Interviewer: The binder covers a largely helical patch on a putative bacterial nucleotidyltransferase, along with neighbouring loops and strands.

The target sequence is: MKYQEVITILKDHQSELNNKGVLHAGVFGSVARGEANVHSDIDLLIDLDENKIPDLFAYANLLSYIQDLFANSQVDIANRATLKPHVRPSTEKDYLNAF

The starting design, a 94-residue minibinder, is: SRLLRARRIATLILPLGDYVLAKAEAEPEPSEKTVEYVEQLMEILLKKARDFVPGSKKVDEIEKKFDGIKDVKKQIDELRDVKNELANIVLAAQ

Folding the sequences together gives this model.
């Protein structure tokens, strides 16, 4: 999947994602670098508004909702707040913001 | 496909586990809210594993071991291994 397609899908669902607790979302990794093929994982980075996530069931539902936006692809979702320090520089370098 | 479903379940486990572990690691003693998150995590992970691998004795054994740990702090220490074991059961069953 091309990064432009990923960004378009995220933007088209921005209102629902905001309501479920996503402040910002974007793509990184091979898709963002233009190195992806049809079997590549889609790496997403999100910023959460925890005030909109009352329990873990709500968070699990949000993650499943995001995975389902990309019906035929593996989607890996990273939370910016818990991103490990040693992977943060490469993740931020690749990152393309959707909203 | 069944392979995609297995991979999605396994890689859903990671951000759920990380969310709960980050909250627990920020506390010298687990708060009531953190204990609730641990319970919710186990409920979600066991349900997803059982929906994908109905009747799995390995999943039942993991639940029994986890529930048998009476010290909540020790239970939380085991979450990293438990989530990895459940993910591996799902991936092996595809």

How does it sit?

Designer: Its first helix runs across the patch, and its second helps cover the target's Leu56 and Phe57. Every structure and binding outcome here is a computed prediction, not a measurement.

Interviewer: Each swap is made in the current lead, the best binder so far. Does L16N favour or disfavour binding?

Designer: It is predicted to disfavour binding strongly. The binder's Leu16, on helix 1, nestles among the target's Leu56, Tyr59, Ala60 and Leu63. With asparagine, no reliable binding mode emerges, probably because a polar amide suits that greasy site poorly.

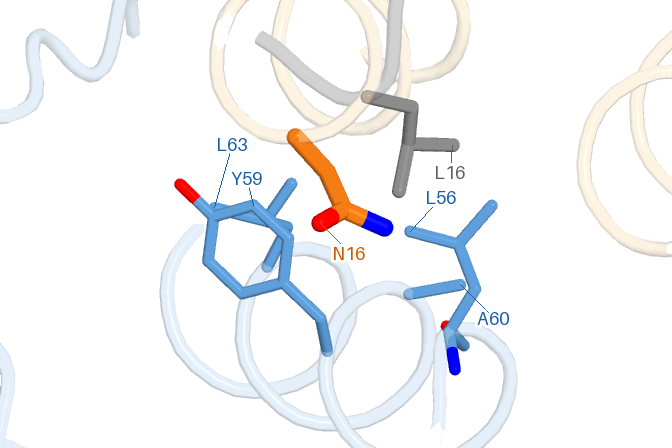
L16N, overlaid on the earlier pose near the target's Leu56, Tyr59, Ala60 and Leu63, with the old side chain gray, the new orange and target residues blue. Each close-up shows one of several predicted models, with close polar atoms joined by dashes; the description keeps to bonds found in a majority of the models.

Interviewer: Does the K23P variant retain less affinity than the current lead?

Designer: Yes, far less is predicted. The binder's Lys23 forms a salt bridge with the target's Glu50, and the variant finds no dependable placement. Proline removes the charge and can disrupt helix 1, so either effect could be responsible.

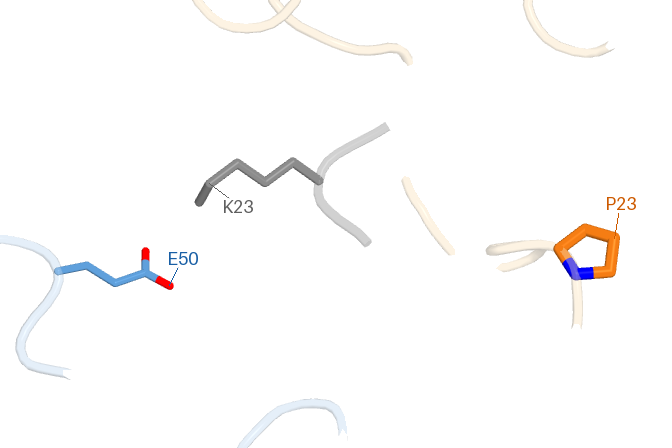
K23P, overlaid on the earlier pose beside the target's Glu50.

Interviewer: Which binds more tightly, I44T or the current lead?

Designer: Neither; they look equivalent in the prediction. Ile44, on the binder's second helix, rests against the target's Leu56, Phe57 and Ala60. Threonine only grazes Phe57 and Ala60, while the binder's Leu12 picks up the target's Gln67. A smaller, uncharged side chain seems tolerable here.

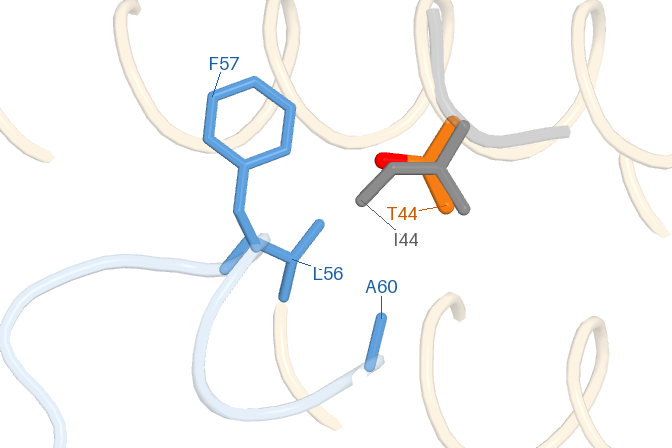
I44T with the target's Leu56, Phe57 and Ala60.

Interviewer: Does Y19P bind more tightly or more loosely?

Designer: Much more loosely, the prediction says. The binder's Tyr19 lies against the target's Glu50, Leu56 and Tyr59, and with proline no convincing complex forms. Losing the ring and straining helix 1 probably both matter.

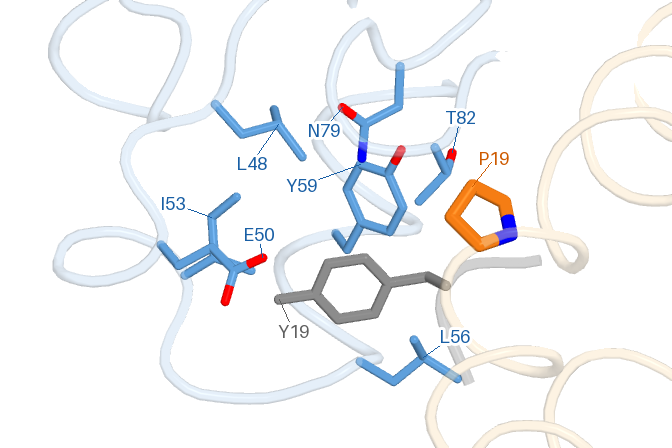
Y19P, overlaid on the earlier pose near the target's Glu50, Leu56 and Tyr59.

Interviewer: Rate A22Q as positive, negative or null for affinity.

Designer: Most likely null, as modelled. Ala22, on the binder's first helix, just brushes the target's Thr82, and the longer glutamine makes fuller contact. Meanwhile the binder's Lys33 loses its hydrogen bond to the backbone of the target's Pro54, so gain and loss may cancel.

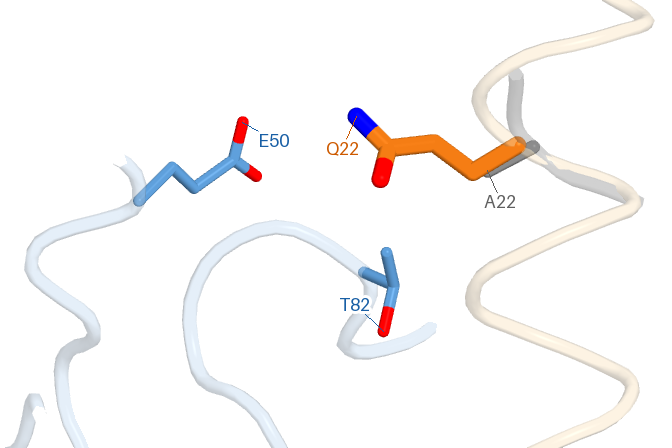
A22Q with the target's Glu50 and Thr82.

Interviewer: Does Y19F favour binding or disfavour it?

Designer: It is predicted to favour binding, and this variant becomes the current lead. The binder's Phe19 meets the same target residues as tyrosine did: Glu50, Leu56 and Tyr59. The contacts don't explain the gain, though shedding the hydroxyl may make the ring cheaper to bury.

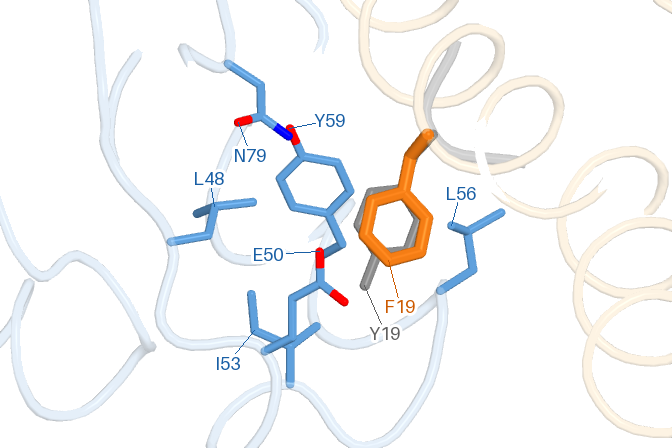
Y19F among the target's Glu50, Leu56 and Tyr59.

Interviewer: With Phe19 carried forward, does L12I retain less affinity?

Designer: No, its predicted affinity is about the same. The binder's Leu12 touches the target's Leu63, and isoleucine also reaches Ser64 and Gln67. Elsewhere, the binder's Thr11 gains a hydrogen bond to the target's Asp76, while the binder's Tyr37 leaves the target's Asp55. Either hydrophobic shape appears to serve.

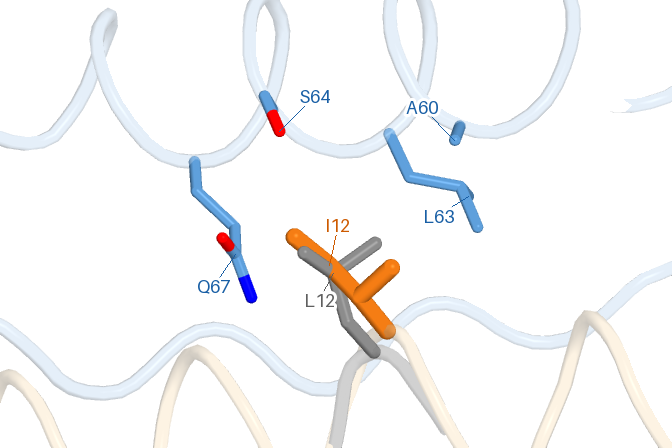
L12I with the target's Leu63, Ser64 and Gln67.

Interviewer: Compare I44F with the current lead. Which binds more tightly?

Designer: The current lead, by prediction. Phenylalanine at binder position 44 keeps the target's Phe57 and Ala60 but loses Leu56. Threonine gave up that contact without a penalty, so the ring's bulk is the likelier problem.

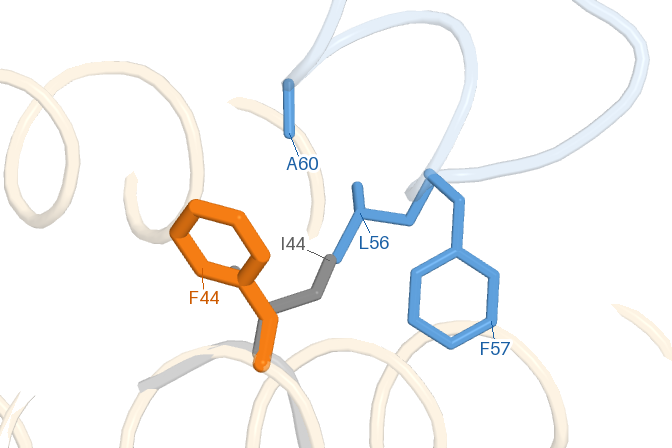
I44F with the target's Leu56, Phe57 and Ala60.

Interviewer: Is binding tighter or looser with R8Y?

Designer: Looser, as computed. The binder's Arg8, on helix 1, hydrogen-bonds to the target's backbone at Gln67, Phe70 and Ser73 and forms a salt bridge with Asp68. Tyrosine merely leans on Gln67. The binder's Ala22 gains contact with the target's Thr82, but that apparently cannot replace arginine's polar network.

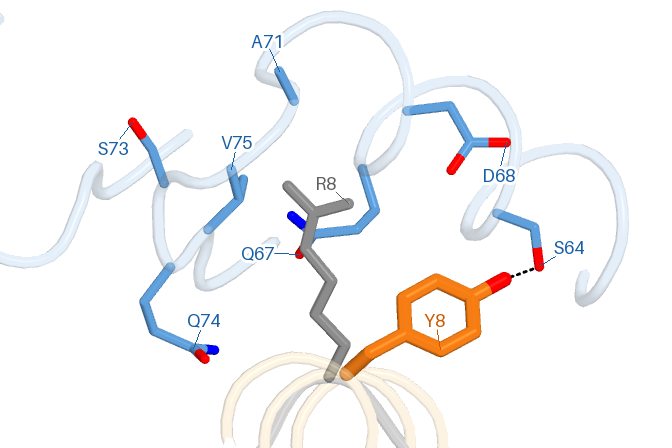
R8Y with the target's Gln67, Asp68 and Ser73.

Interviewer: Is R7K positive, negative or null?

Designer: Probably null for predicted affinity. Arg7, on the binder's first helix, pairs with the target's Asp41 and lies along Gln74. Lysine loses the salt bridge and only skims Gln74, which suggests that the bridge is dispensable.

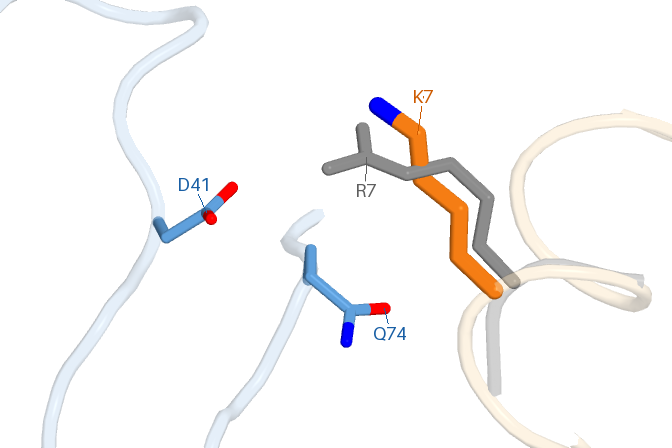
R7K with the target's Asp41 and Gln74.

Interviewer: Does L16I help or hinder binding?

Designer: It is expected to hinder it. Isoleucine at binder position 16 still meets the target's Leu56, Tyr59, Ala60 and Leu63. Nearby contacts shuffle: the binder's Leu41 loses the target's Leu56, and the binder's Tyr37 moves onto it from Asp55. I infer that this site needs leucine's shape as well as its hydrophobicity.

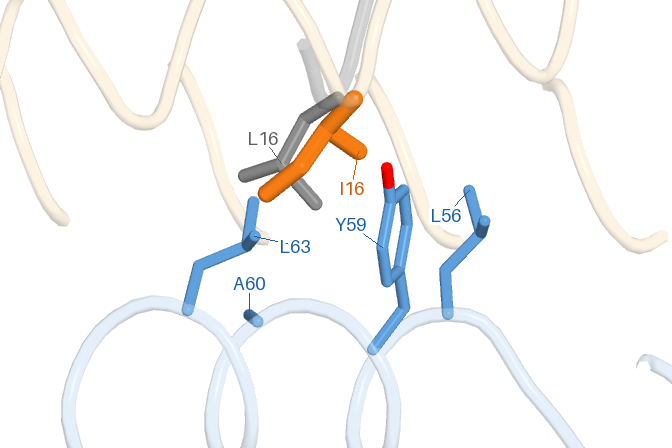
L16I among the target's Leu56, Tyr59, Ala60 and Leu63.

Interviewer: Does K48S keep less affinity than the current lead?

Designer: Yes, much less in the prediction. Lys48, on the binder's second helix, has only a glancing contact with the target's Ser64, and serine has no lasting one. Further away, the binder's Leu4 and Arg7 lose contacts, while its Thr11, Leu12 and Ala22 gain some. So small a local change doesn't explain the drop; the lysine may help the binder hold its shape.

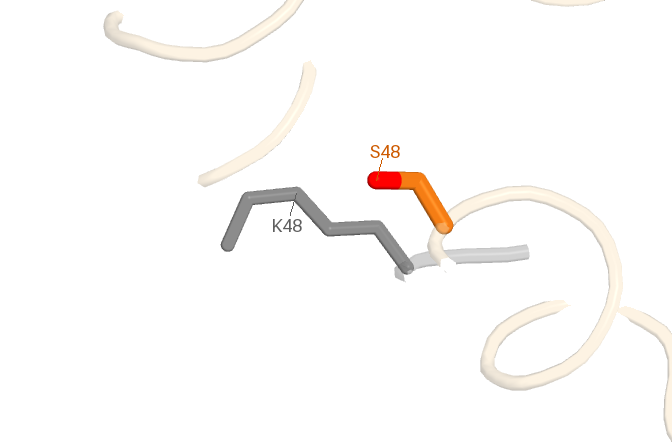
K48S, with the old binder overlaid on the new pose and no target residue near enough to draw.

Interviewer: Between T11D and the current lead, which holds the target more tightly?

Designer: Neither; they are modelled as about equal. At position 11 on helix 1, threonine and aspartate both hydrogen-bond to the target's Gln74, but aspartate puts a like charge near the target's Asp76. The binder's Arg7 also loses its salt bridge. New contacts from the binder's Arg8 and Leu12, to the target's Ala71 and Gln67 respectively, may compensate.

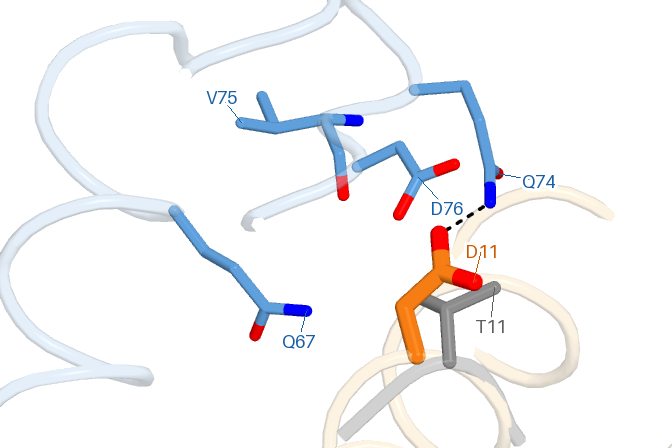
T11D with the target's Gln74 and Asp76.

Interviewer: Does L4M tighten or loosen binding?

Designer: Neither; it is predicted to bind about as well. Leu4, near the start of the binder, rests on the target's loop residues Asn72 and Gln74. Methionine keeps Asn72 and trades Gln74 for Ser73, so this edge seems to accept either greasy side chain.

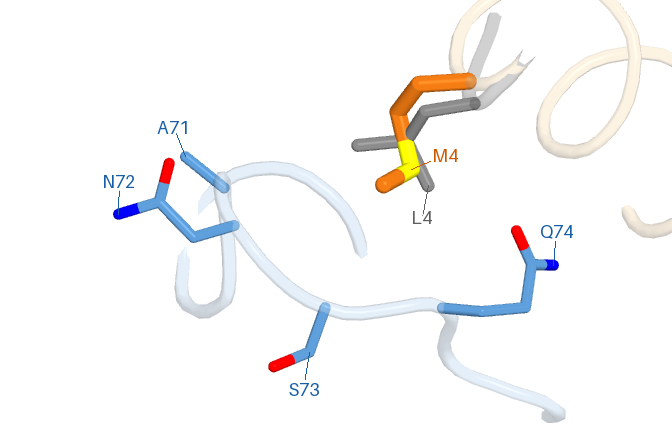
L4M with the target's Asn72, Ser73 and Gln74.

Interviewer: How do you rate R7G for affinity?

Designer: Most likely strongly negative, as computed. Glycine gives up the contacts with the target's Asp41 and Gln74, and the binder shifts. Its Leu4 leaves the target's loop, its Arg8 loses a backbone hydrogen bond to the target's Gln67, and its Phe19 gains the target's Leu63, Ile77 and Asn79. Since lysine manages without the salt bridge, I suspect glycine's tendency to destabilise helices.

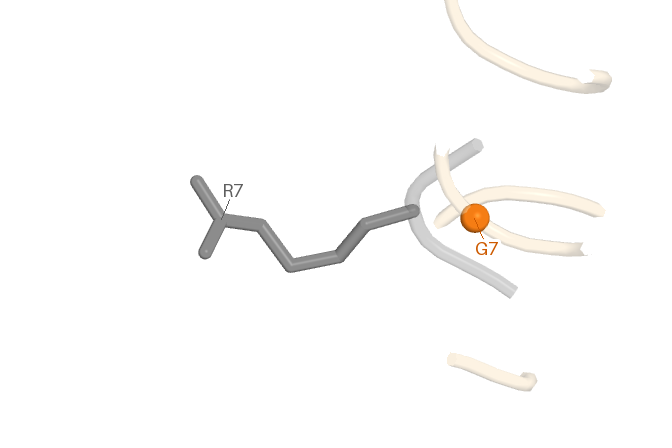
R7G, with the old binder overlaid on the new pose and no target residue near enough to draw.

Interviewer: Does I44E work for binding or against it?

Designer: Heavily against it, by prediction. Glutamate at binder position 44 keeps only the target's Phe57, and the binder's neighbouring Glu43 loses its own contact with that ring. Threonine was tolerated, so the trouble is probably a full charge on this hydrophobic patch.

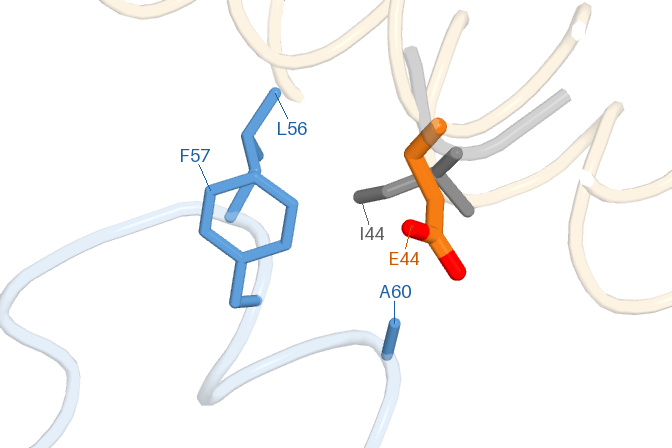
I44E with the target's Leu56, Phe57 and Ala60.

Interviewer: Does P15V retain less affinity than the current lead?

Designer: No, it is predicted to hold more, and it takes over as the current lead. The binder's Pro15 touches the target's Leu63, and valine adds Tyr59. The binder's Leu12 and Tyr37 also gain the target's Gln67 and Leu56, respectively. Valine plausibly extends the hydrophobic face while restoring a backbone hydrogen bond within helix 1.

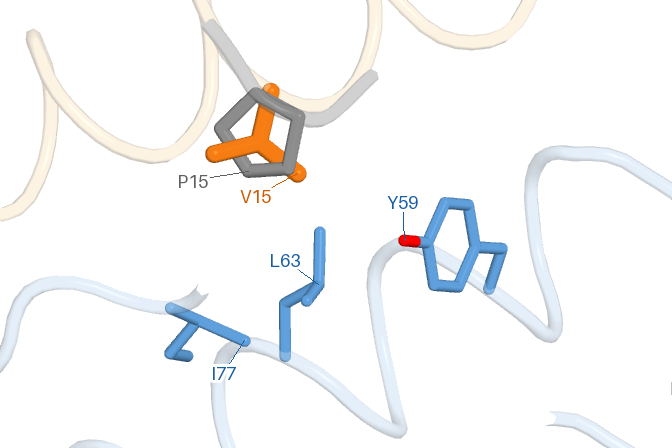
P15V with the target's Tyr59, Leu63 and Ile77.

Interviewer: Which design is best overall?

Designer: The one carrying Y19F and P15V. It is predicted to bind far better than the starting design, with a confidently modelled interface.

Its sequence is: SRLLRARRIATLILVLGDFVLAKAEAEPEPSEKTVEYVEQLMEILLKKARDFVPGSKKVDEIEKKFDGIKDVKKQIDELRDVKNELANIVLAAQ

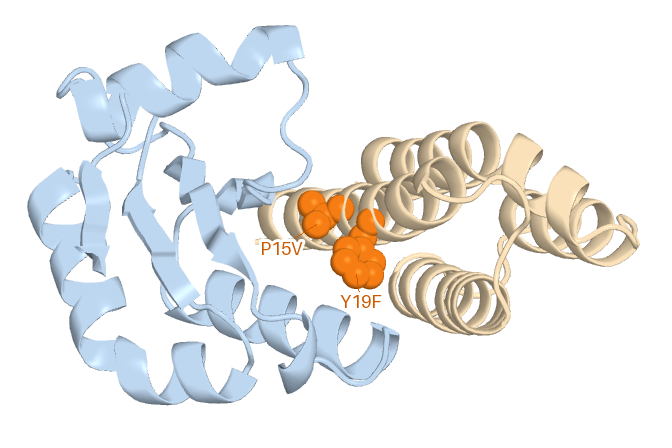
The final complex, with the target pale blue, the binder pale orange and the Y19F and P15V side chains as orange spheres.

Interviewer: What does this target want from a binder?

Designer: The predictions favour a hydrophobic helical face over the target's Leu56, Tyr59, Ala60 and Leu63, with valine at binder position 15, leucine at 16 and phenylalanine at 19. Binder position 44, against the target's Phe57, suits a modest, uncharged side chain.

Around that core, they favour the binder's Arg8 for its bonds to the target's backbone and Asp68. They also support keeping its Lys23, opposite the target's Glu50, and its Lys48, though why these matter is less certain. Binder position 7 takes arginine or lysine, and positions 4, 11, 12 and 22 each allow some change.

They disfavour asparagine or isoleucine at binder position 16, a bulky ring or negative charge at 44, and helix breakers in the first helix, such as glycine at 7 or proline at 19 or 23.